The target is glucokinase from Zymomonas mobilis (UniProt P21908).

Target sequence: MEIVAIDIGGTHARFSIAEVSNGRVLSLGEETTFKTAEHASLQLAWERFGEKLGRPLPRAAAIAWAGPVHGEVLKLTNNPWVLRPATLNEKLDIDTHVLINDFGAVAHAVAHMDSSYLDHICGPDEALPSDGVITILGPGTGLGVAHLLRTEGRYFVIETEGGHIDFAPLDRLEDKILARLRERFRRVSIERIISGPGLGNIYEALAAIEGVPFSLLDDIKLWQMALEGKDNLAEAALDRFCLSLGAIAGDLALAQGATSVVIGGGVGLRIASHLPESGFRQRFVSKGRFERVMSKIPVKLITYPQPGLLGAAAAYANKYSEVE

Starting nanobody, numbered sequentially rather than by an antibody scheme: EVQLVESGGGLVQPGRSLTLSCAASGSTFSIYAYGWYRQAPGKQRELVAAISGGYTLYADSVKGRFTISRDNAKNSIYLQMNSLRPEDTALYYCATLRSYTGWGSQYDYWGQGTQVTVSS

Modelled complex:
Amino acid sequence: MEIVAIDIGGTHARFSIAEVSNGRVLSLGEETTFKTAEHASLQLAWERFGEKLGRPLPRAAAIAWAGPVHGEVLKLTNNPWVLRPATLNEKLDIDTHVLINDFGAVAHAVAHMDSSYLDHICGPDEALPSDGVITILGPGTGLGVAHLLRTEGRYFVIETEGGHIDFAPLDRLEDKILARLRERFRRVSIERIISGPGLGNIYEALAAIEGVPFSLLDDIKLWQMALEGKDNLAEAALDRFCLSLGAIAGDLALAQGATSVVIGGGVGLRIASHLPESGFRQRFVSKGRFERVMSKIPVKLITYPQPGLLGAAAAYANKYSEVE
Amino acid sequence: EVQLVESGGGLVQPGRSLTLSCAASGSTFSIYAYGWYRQAPGKQRELVAAISGGYTLYADSVKGRFTISRDNAKNSIYLQMNSLRPEDTALYYCATLRSYTGWGSQYDYWGQGTQVTVSS
Repeated sequence: MEIVAIDIGGTHARFSIAEVSNGRVLSLGEETTFKTAEHASLQLAWERFGEKLGRPLPRAAAIAWAGPVHGEVLKLTNNPWVLRPATLNEKLDIDTHVLINDFGAVAHAVAHMDSSYLDHICGPDEALPSDGVITILGPGTGLGVAHLLRTEGRYFVIETEGGHIDFAPLDRLEDKILARLRERFRRVSIERIISGPGLGNIYEALAAIEGVPFSLLDDIKLWQMALEGKDNLAEAALDRFCLSLGAIAGDLALAQGATSVVIGGGVGLRIASHLPESGFRQRFVSKGRFERVMSKIPVKLITYPQPGLLGAAAAYANKYSEVE
Repeated sequence: EVQLVESGGGLVQPGRSLTLSCAASGSTFSIYAYGWYRQAPGKQRELVAAISGGYTLYADSVKGRFTISRDNAKNSIYLQMNSLRPEDTALYYCATLRSYTGWGSQYDYWGQGTQVTVSS
């Protein structure tokens, strides 16, 4: 059956026709991108998409939404659109829909990805197990955390707020980083470290610890300096970022009983080639008596370009596709 | 806002070389990374190569044959494609990452693509 797959972010929304059957996504059509500022509502963009296709749209929608999906009224920063889930079917003239968080959509996409879209980062260079738990995390504007259970030919996605757990320091320098960040944030979640803005938080903390002057840079410039190796303090912040990412990825894998780990998000791609050369793996496996267990867990990177659209369609197929 | 224009595609014989270019314009002052993706007929779009600062990433199918490079003064990236094979036939897209917002897409902006056809 055909559905409309939609990926709604702050500034852009992407639409595609997807074909779903038997719990699977068979195809994704050509993507149409709208600027959310140029359309007053989802309904108007929906109508514009139908006009572009020159036909009636399918009576089913799958929506990935870049924010919380619980509540009566959904809003995003930098997006004029207001969604009311209770009236969505009426507003779009559809019979069924799914509405999921954008990182939940990434997890659904991982369940449907061919292995060619999962690049090896470290650990055993093996395909992901067909059964078991996959820990999925992605640093971006925050830290997305989900897990995916595959069992008996089915899968289940559990969306979490795992990025909001506490930062646990693992050496004396990180004790000092934590003490500095507590002055700004009181409770320091791991997301304060492992996110796009997190590099800036580490950078400021290191500058304060070393007693050196620093400029407040926007996050984009700081990431560029760190990755290009043009500033010693920015490089040190990136090293700490990678150490902490390894530590938390390992902790989440233990807590979730994972047999593999998948990294996504825009930051993940930027640092993927650096991770094998960093302290990431050492921190990932250093779990005391469980070190041997951790060493057998492969870590992969998502390379699929539109995991939000694929994941939205996959979520719909998982819920409804037996009723074509 | 960023606009991306790919060029350099064409028809070539197996074993030959091509260089693709991607020129970025608009609000380009803070582009972090570029990627090359390709889409063969009947297939999903796949990563070919990415460059971020001094780091590069290549798909296994192109390692040792393709090289990504960047010219910050021209806001451009290049994909040098050597020892081309028929399976490299695809529409090649340039993409860029200016920010790290959103999880549903790993890239902020995409070009319209340039066709590469490898046949004898």

All structures here, and all judgments of whether binding rises, falls or holds, are computed rather than measured.

## Round 1

Is the nanobody predicted to bind more strongly after changing alanine 33 to phenylalanine in CDR1, plus glycine 104 to tyrosine and serine 105 to glutamate in CDR3? The starting design, our first incumbent, cannot be placed reliably on the target, so its contacts are unknown.

Result: No, more weakly. The variant's placement is also uncertain, and the changes are dropped.

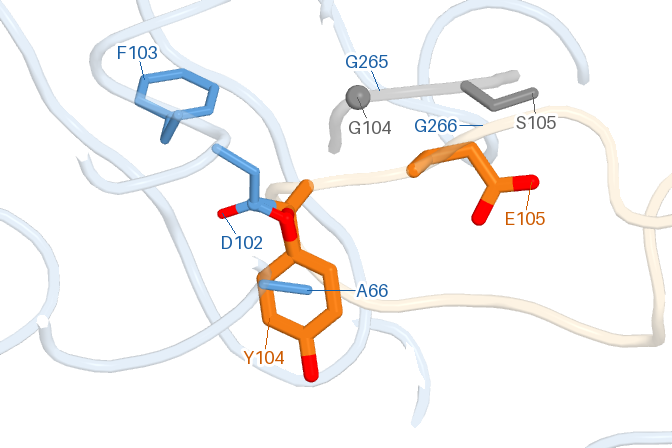
Tyr104 and Glu105 with target Asp102 and Gly265; old side chains are gray, new ones orange and target residues blue. In every panel, a dashed line is a polar contact in that particular model; the text follows the consensus of the predictions, so the two can differ.

## Round 2

Does changing tyrosine 107 to isoleucine, in CDR3, let the variant outperform the incumbent in predicted binding?

Result: No, they perform alike. Neither has a dependable pose, and Tyr107 stays.

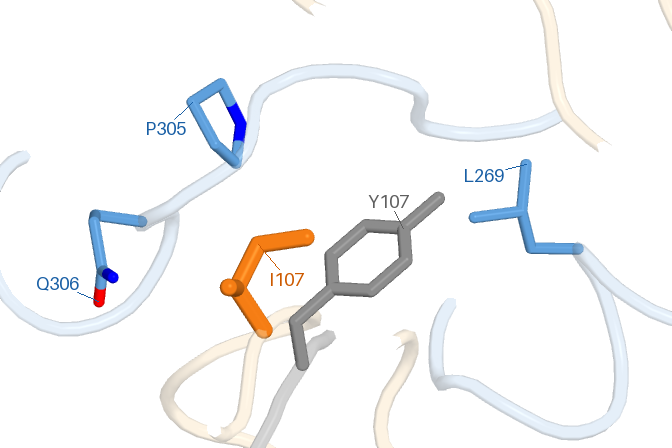
Tyrosine 107 to isoleucine, with target Leu269, Pro305 and Gln306.

## Round 3

What is the expected outcome of changing isoleucine 31 to serine in CDR1 and tryptophan 103 to aspartate in CDR3?

Result: Probably diminished binding. Two hydrophobic side chains become small and polar, but no reliable contacts explain the decline. The incumbent stands.

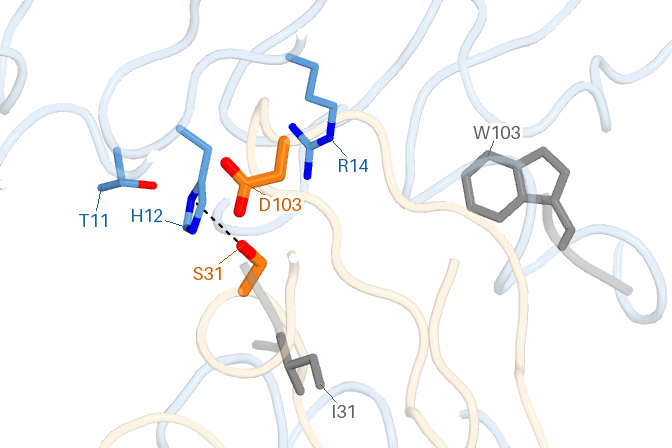
The changes to Ser31 and Asp103, with target Thr11, His12 and Arg14.

## Round 4

Could four CDR3 changes boost predicted affinity: serine 99 to tyrosine, tyrosine 100 to tryptophan, glycine 104 to tyrosine and serine 105 to glutamate?

Result: No, they likely reduce it. The bulkier loop finds no convincing position, and no single change can be blamed. None is kept.

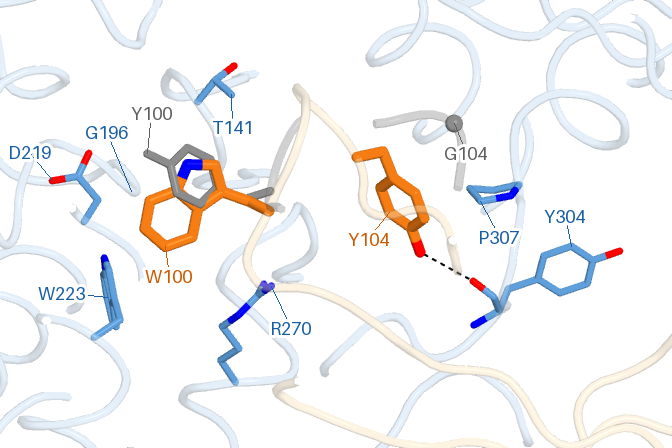
The changes to Trp100 and Tyr104, with target Trp223, Arg270 and Pro307.

## Round 5

Does changing alanine 33 to phenylalanine, serine 99 to tyrosine and glycine 104 to tyrosine damage binding?

Result: It doesn't; predicted binding is stable. Three added aromatic rings leave the pose unresolved, and the starting design remains the incumbent.

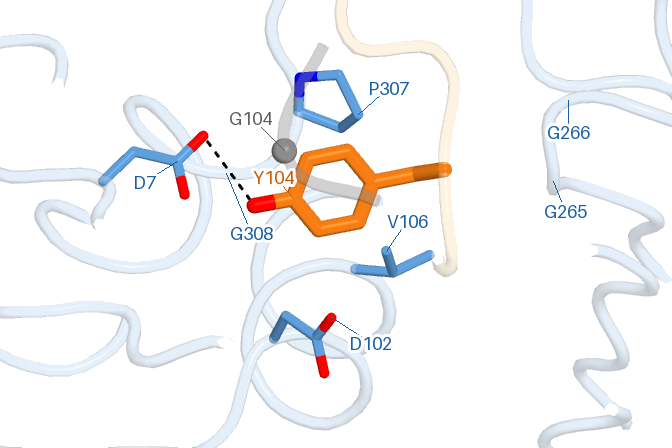
Glycine 104 to tyrosine, with target Asp102, Val106 and Pro307.

## Round 6

Does changing alanine 33 to phenylalanine, along with threonine 96 to alanine and tyrosine 100 to tryptophan in CDR3, give a stronger predicted binder?

Result: Yes, stronger, and this becomes the incumbent. A credible pose emerges, with Phe33 against target Leu269 and Arg270. Trp100 rests on target Gly140, Thr141, Gly196, Trp223, Val267 and Arg270, where the glycines may let a flat ring approach closely. Ala96 makes no consistent contact. Phe33 and Trp100 each appear in earlier variants that bring no gain, so their pairing, or an effect of Ala96 on loop shape, may matter.

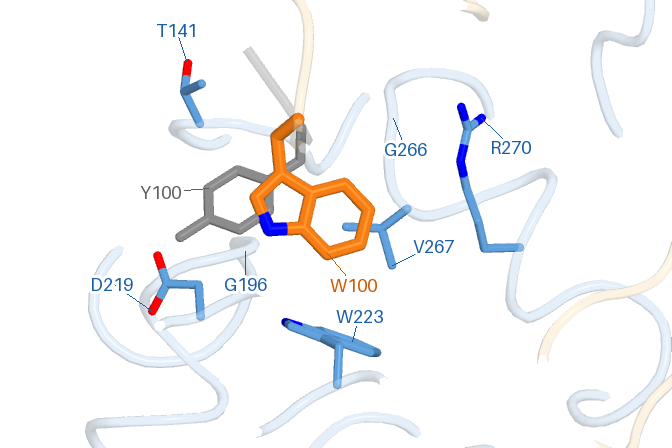
Tyrosine 100 to tryptophan, with target Thr141, Gly196, Trp223 and Arg270.

## Round 7

Does a variant changing isoleucine 31 to serine, serine 99 to tyrosine and tryptophan 100 to phenylalanine outperform the incumbent? Ile31 has no lasting contact, Ser99 grazes target Ile220, and Trp100 occupies the patch just described.

Result: Yes, it outperforms in predicted binding, and all three changes carry forward. Tyr99 lies against target Ile220, Trp223 and Arg270 and hydrogen bonds to Trp223. Phe100 meets target Thr141, Gly196, Pro197 and Asp219, while Ser31 brushes Ile220 and Arg270.

Elsewhere, binder Leu97 and Tyr107 gain backbone hydrogen bonds to target Arg270 and Arg14, respectively, and binder Tyr32 leaves target Ile220, Trp223 and Gln224. Tyr99 plausibly covers that largely hydrophobic surface better, though its contribution is not isolated.

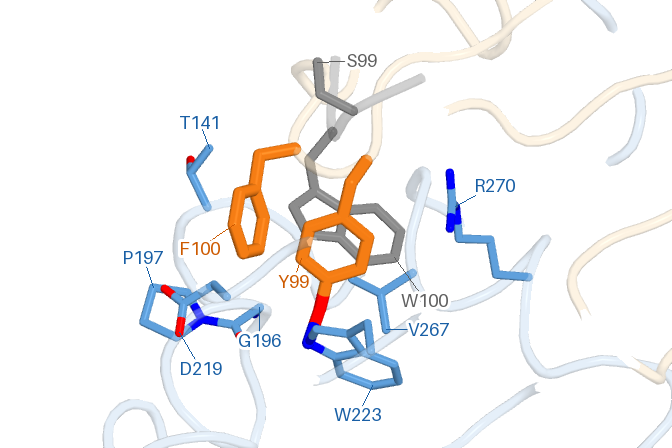
The changes to Tyr99 and Phe100, with target Gly196, Pro197, Trp223 and Arg270.

## Round 8

Binder Ser105 hydrogen bonds to target Gln306. What is the expected outcome of changing serine 105 to glutamate alone?

Result: Probably greatly diminished binding, so serine stays. The pose becomes unreliable, suggesting that a longer, charged side chain cannot fit where the small hydroxyl makes its bond.

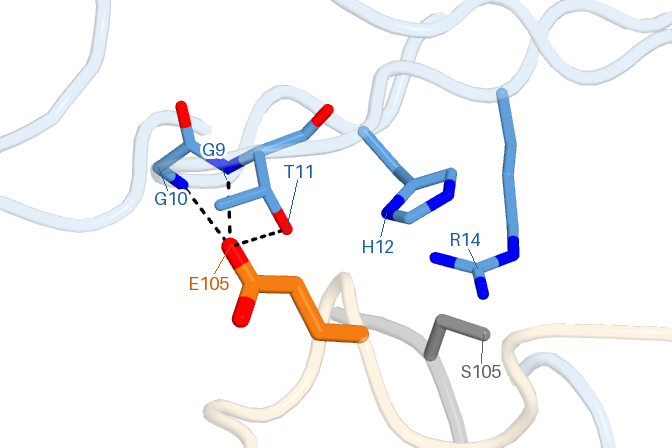
Serine 105 to glutamate, with target Thr11, His12 and Arg14.

## Round 9

Could changing leucine 57 to tyrosine in CDR2, together with serine 105 to glutamate, boost predicted affinity? Leu57 skims target Asp119, Leu269 and Leu301, and Ser105 bonds to target Gln306.

Result: No, it likely reduces binding sharply, and both changes are discarded. No trustworthy pose remains. Glu105 could account for the loss by itself, so this says little about Tyr57.

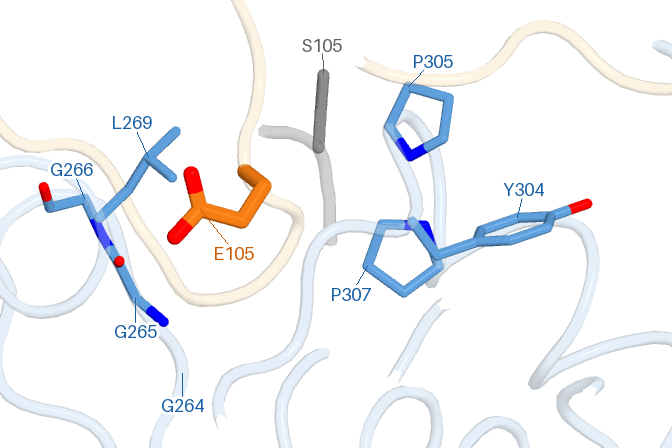
Serine 105 to glutamate, with target Gly265, Leu269 and Pro305.

## Round 10

Does changing glutamine 106 to proline and tyrosine 107 to phenylalanine in CDR3 damage binding? Gln106 hydrogen bonds to the target backbone at Ile302 and Pro305. Tyr107 rests on target Leu269 and makes a backbone hydrogen bond to Arg14.

Result: It doesn't; predicted binding improves slightly, giving a new incumbent. Pro106 nestles against target Pro305 and Pro307, and Phe107 keeps the Leu269 contact. Binder Arg45 gains a salt bridge with target Glu31, while binder Leu97 loses its bond to target Arg270. Nonpolar packing and a stiffer loop may just outweigh the lost hydrogen bonds.

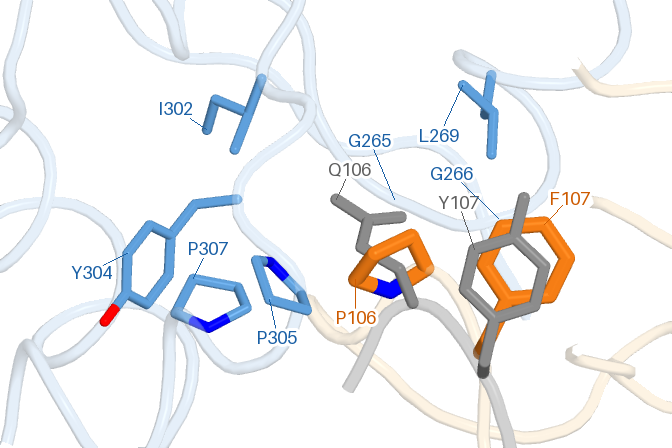
The changes to Pro106 and Phe107, with target Leu269, Pro305 and Pro307.

## Round 11

Leu97, in CDR3, sits against target Gly266. Does changing leucine 97 to arginine make a stronger predicted binder?

Result: No, a far weaker one, with no dependable placement. Arginine may be too long for this spot, and its charge may be unwelcome near target Arg270. Leucine stays.

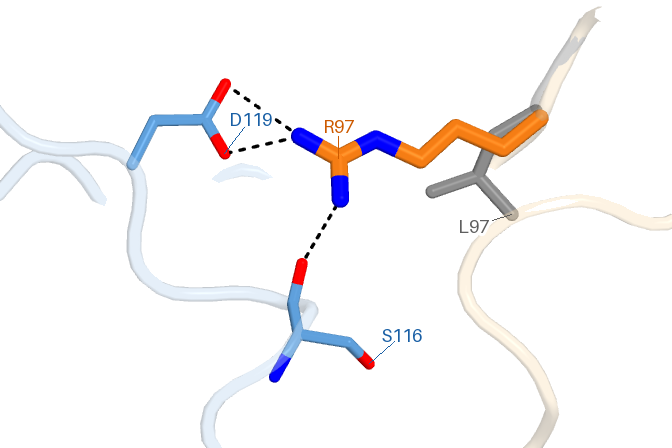
Leucine 97 to arginine, with target Ser116 and Asp119.

## Round 12

Does a variant changing leucine 97 to arginine, phenylalanine 100 to tryptophan and glycine 104 to tyrosine outperform the incumbent? Leu97 contacts target Gly266; Phe100 contacts target Gly196, Pro197, Asp219 and Trp223; and Gly104 lightly touches target Val106, Gly265 and Pro307.

Result: No, it underperforms badly in predicted binding and is set aside. The pose is again uncertain. Arg97 alone could explain this, leaving the other two changes hard to judge.

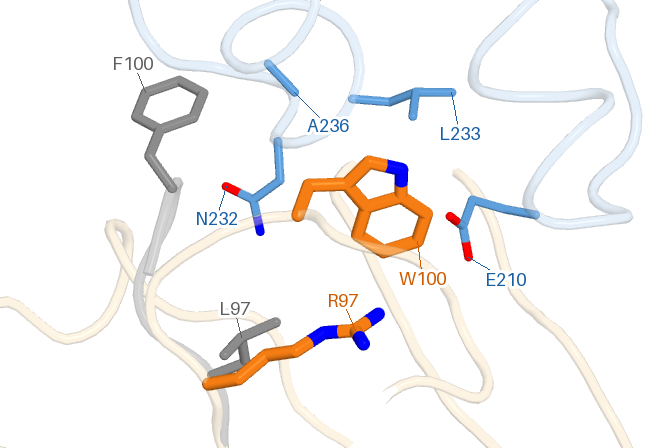
The changes to Arg97 and Trp100, with target Glu210, Asn232 and Leu233.

## Round 13

Binder Trp103 makes only glancing contact with target Asp102 and Leu143. What is the expected outcome of changing tryptophan 103 to aspartate?

Result: Probably unchanged binding, so the incumbent keeps tryptophan. Asp103 makes a backbone hydrogen bond to target Asp102 but brings its negative charge near target Asp7. These effects may cancel, and the large ring seems dispensable.

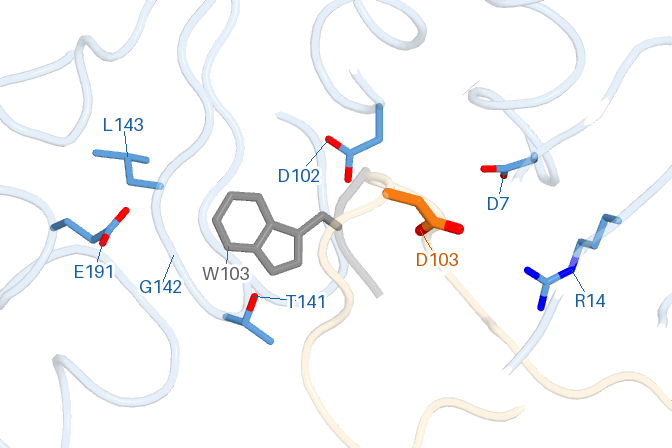
Tryptophan 103 to aspartate, with target Asp7, Asp102 and Leu143.

## Round 14

Ser30, in CDR1, just reaches target Ile220 and Gln224. Could changing serine 30 to glutamine boost predicted affinity?

Result: No, it likely reduces binding, and serine stays. Gln30 makes a backbone hydrogen bond to target Gln224, and other binder residues gain contacts with target Tyr117, Glu228 and Arg270. However, binder Arg45 loses its salt bridge, Tyr55 leaves target Leu227, and Phe100 leaves target Pro197. The whole binder may shift, giving up more than it gains.

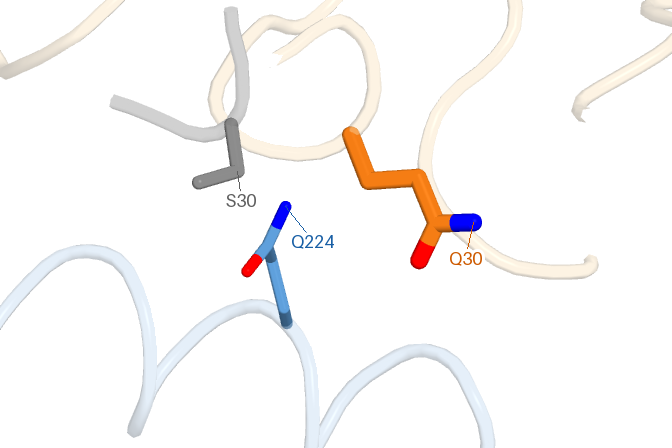
Serine 30 to glutamine, with target Gln224.

## What the predictions favor

The best design comes from round 10 and includes the changes of rounds 6 and 7. It is predicted to bind far better than the start, with moderate confidence in its interface.

Final sequence: EVQLVESGGGLVQPGRSLTLSCAASGSTFSSYFYGWYRQAPGKQRELVAAISGGYTLYADSVKGRFTISRDNAKNSIYLQMNSLRPEDTALYYCAALRYFTGWGSPFDYWGQGTQVTVSS

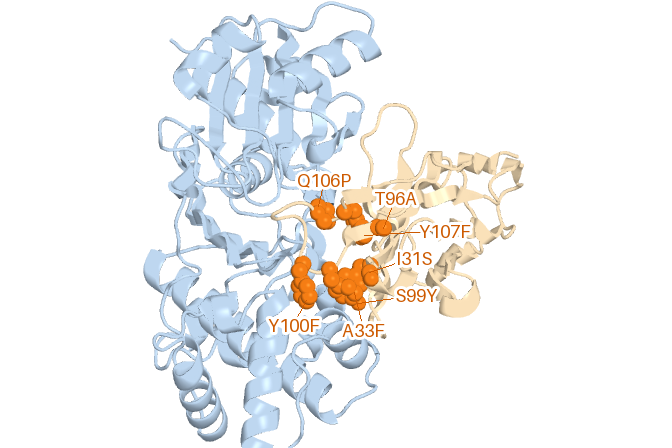
The final complex, with the target pale blue, the binder pale orange and changed side chains as orange spheres.

The predictions favor aromatic binder residues: Tyr99 and Phe100 around target Trp223, Phe33 on target Arg270, and Phe107 on target Leu269. Binder Pro106 adds nonpolar contact with target Pro305 and Pro307. These arrive in groups, so individual credit is uncertain. Around them, binder Tyr55 meets target Leu227, Leu238 and His274, while binder Arg45 and Asp108 form salt bridges with target Glu31 and Arg14, respectively.

Single changes give the clearest guidance. The predictions favor nonpolar leucine at binder position 97 and small serines at 30 and 105, while 103 accepts either tryptophan or aspartate. They argue against glutamine at 30 and, most strongly, against arginine at 97 or glutamate at 105.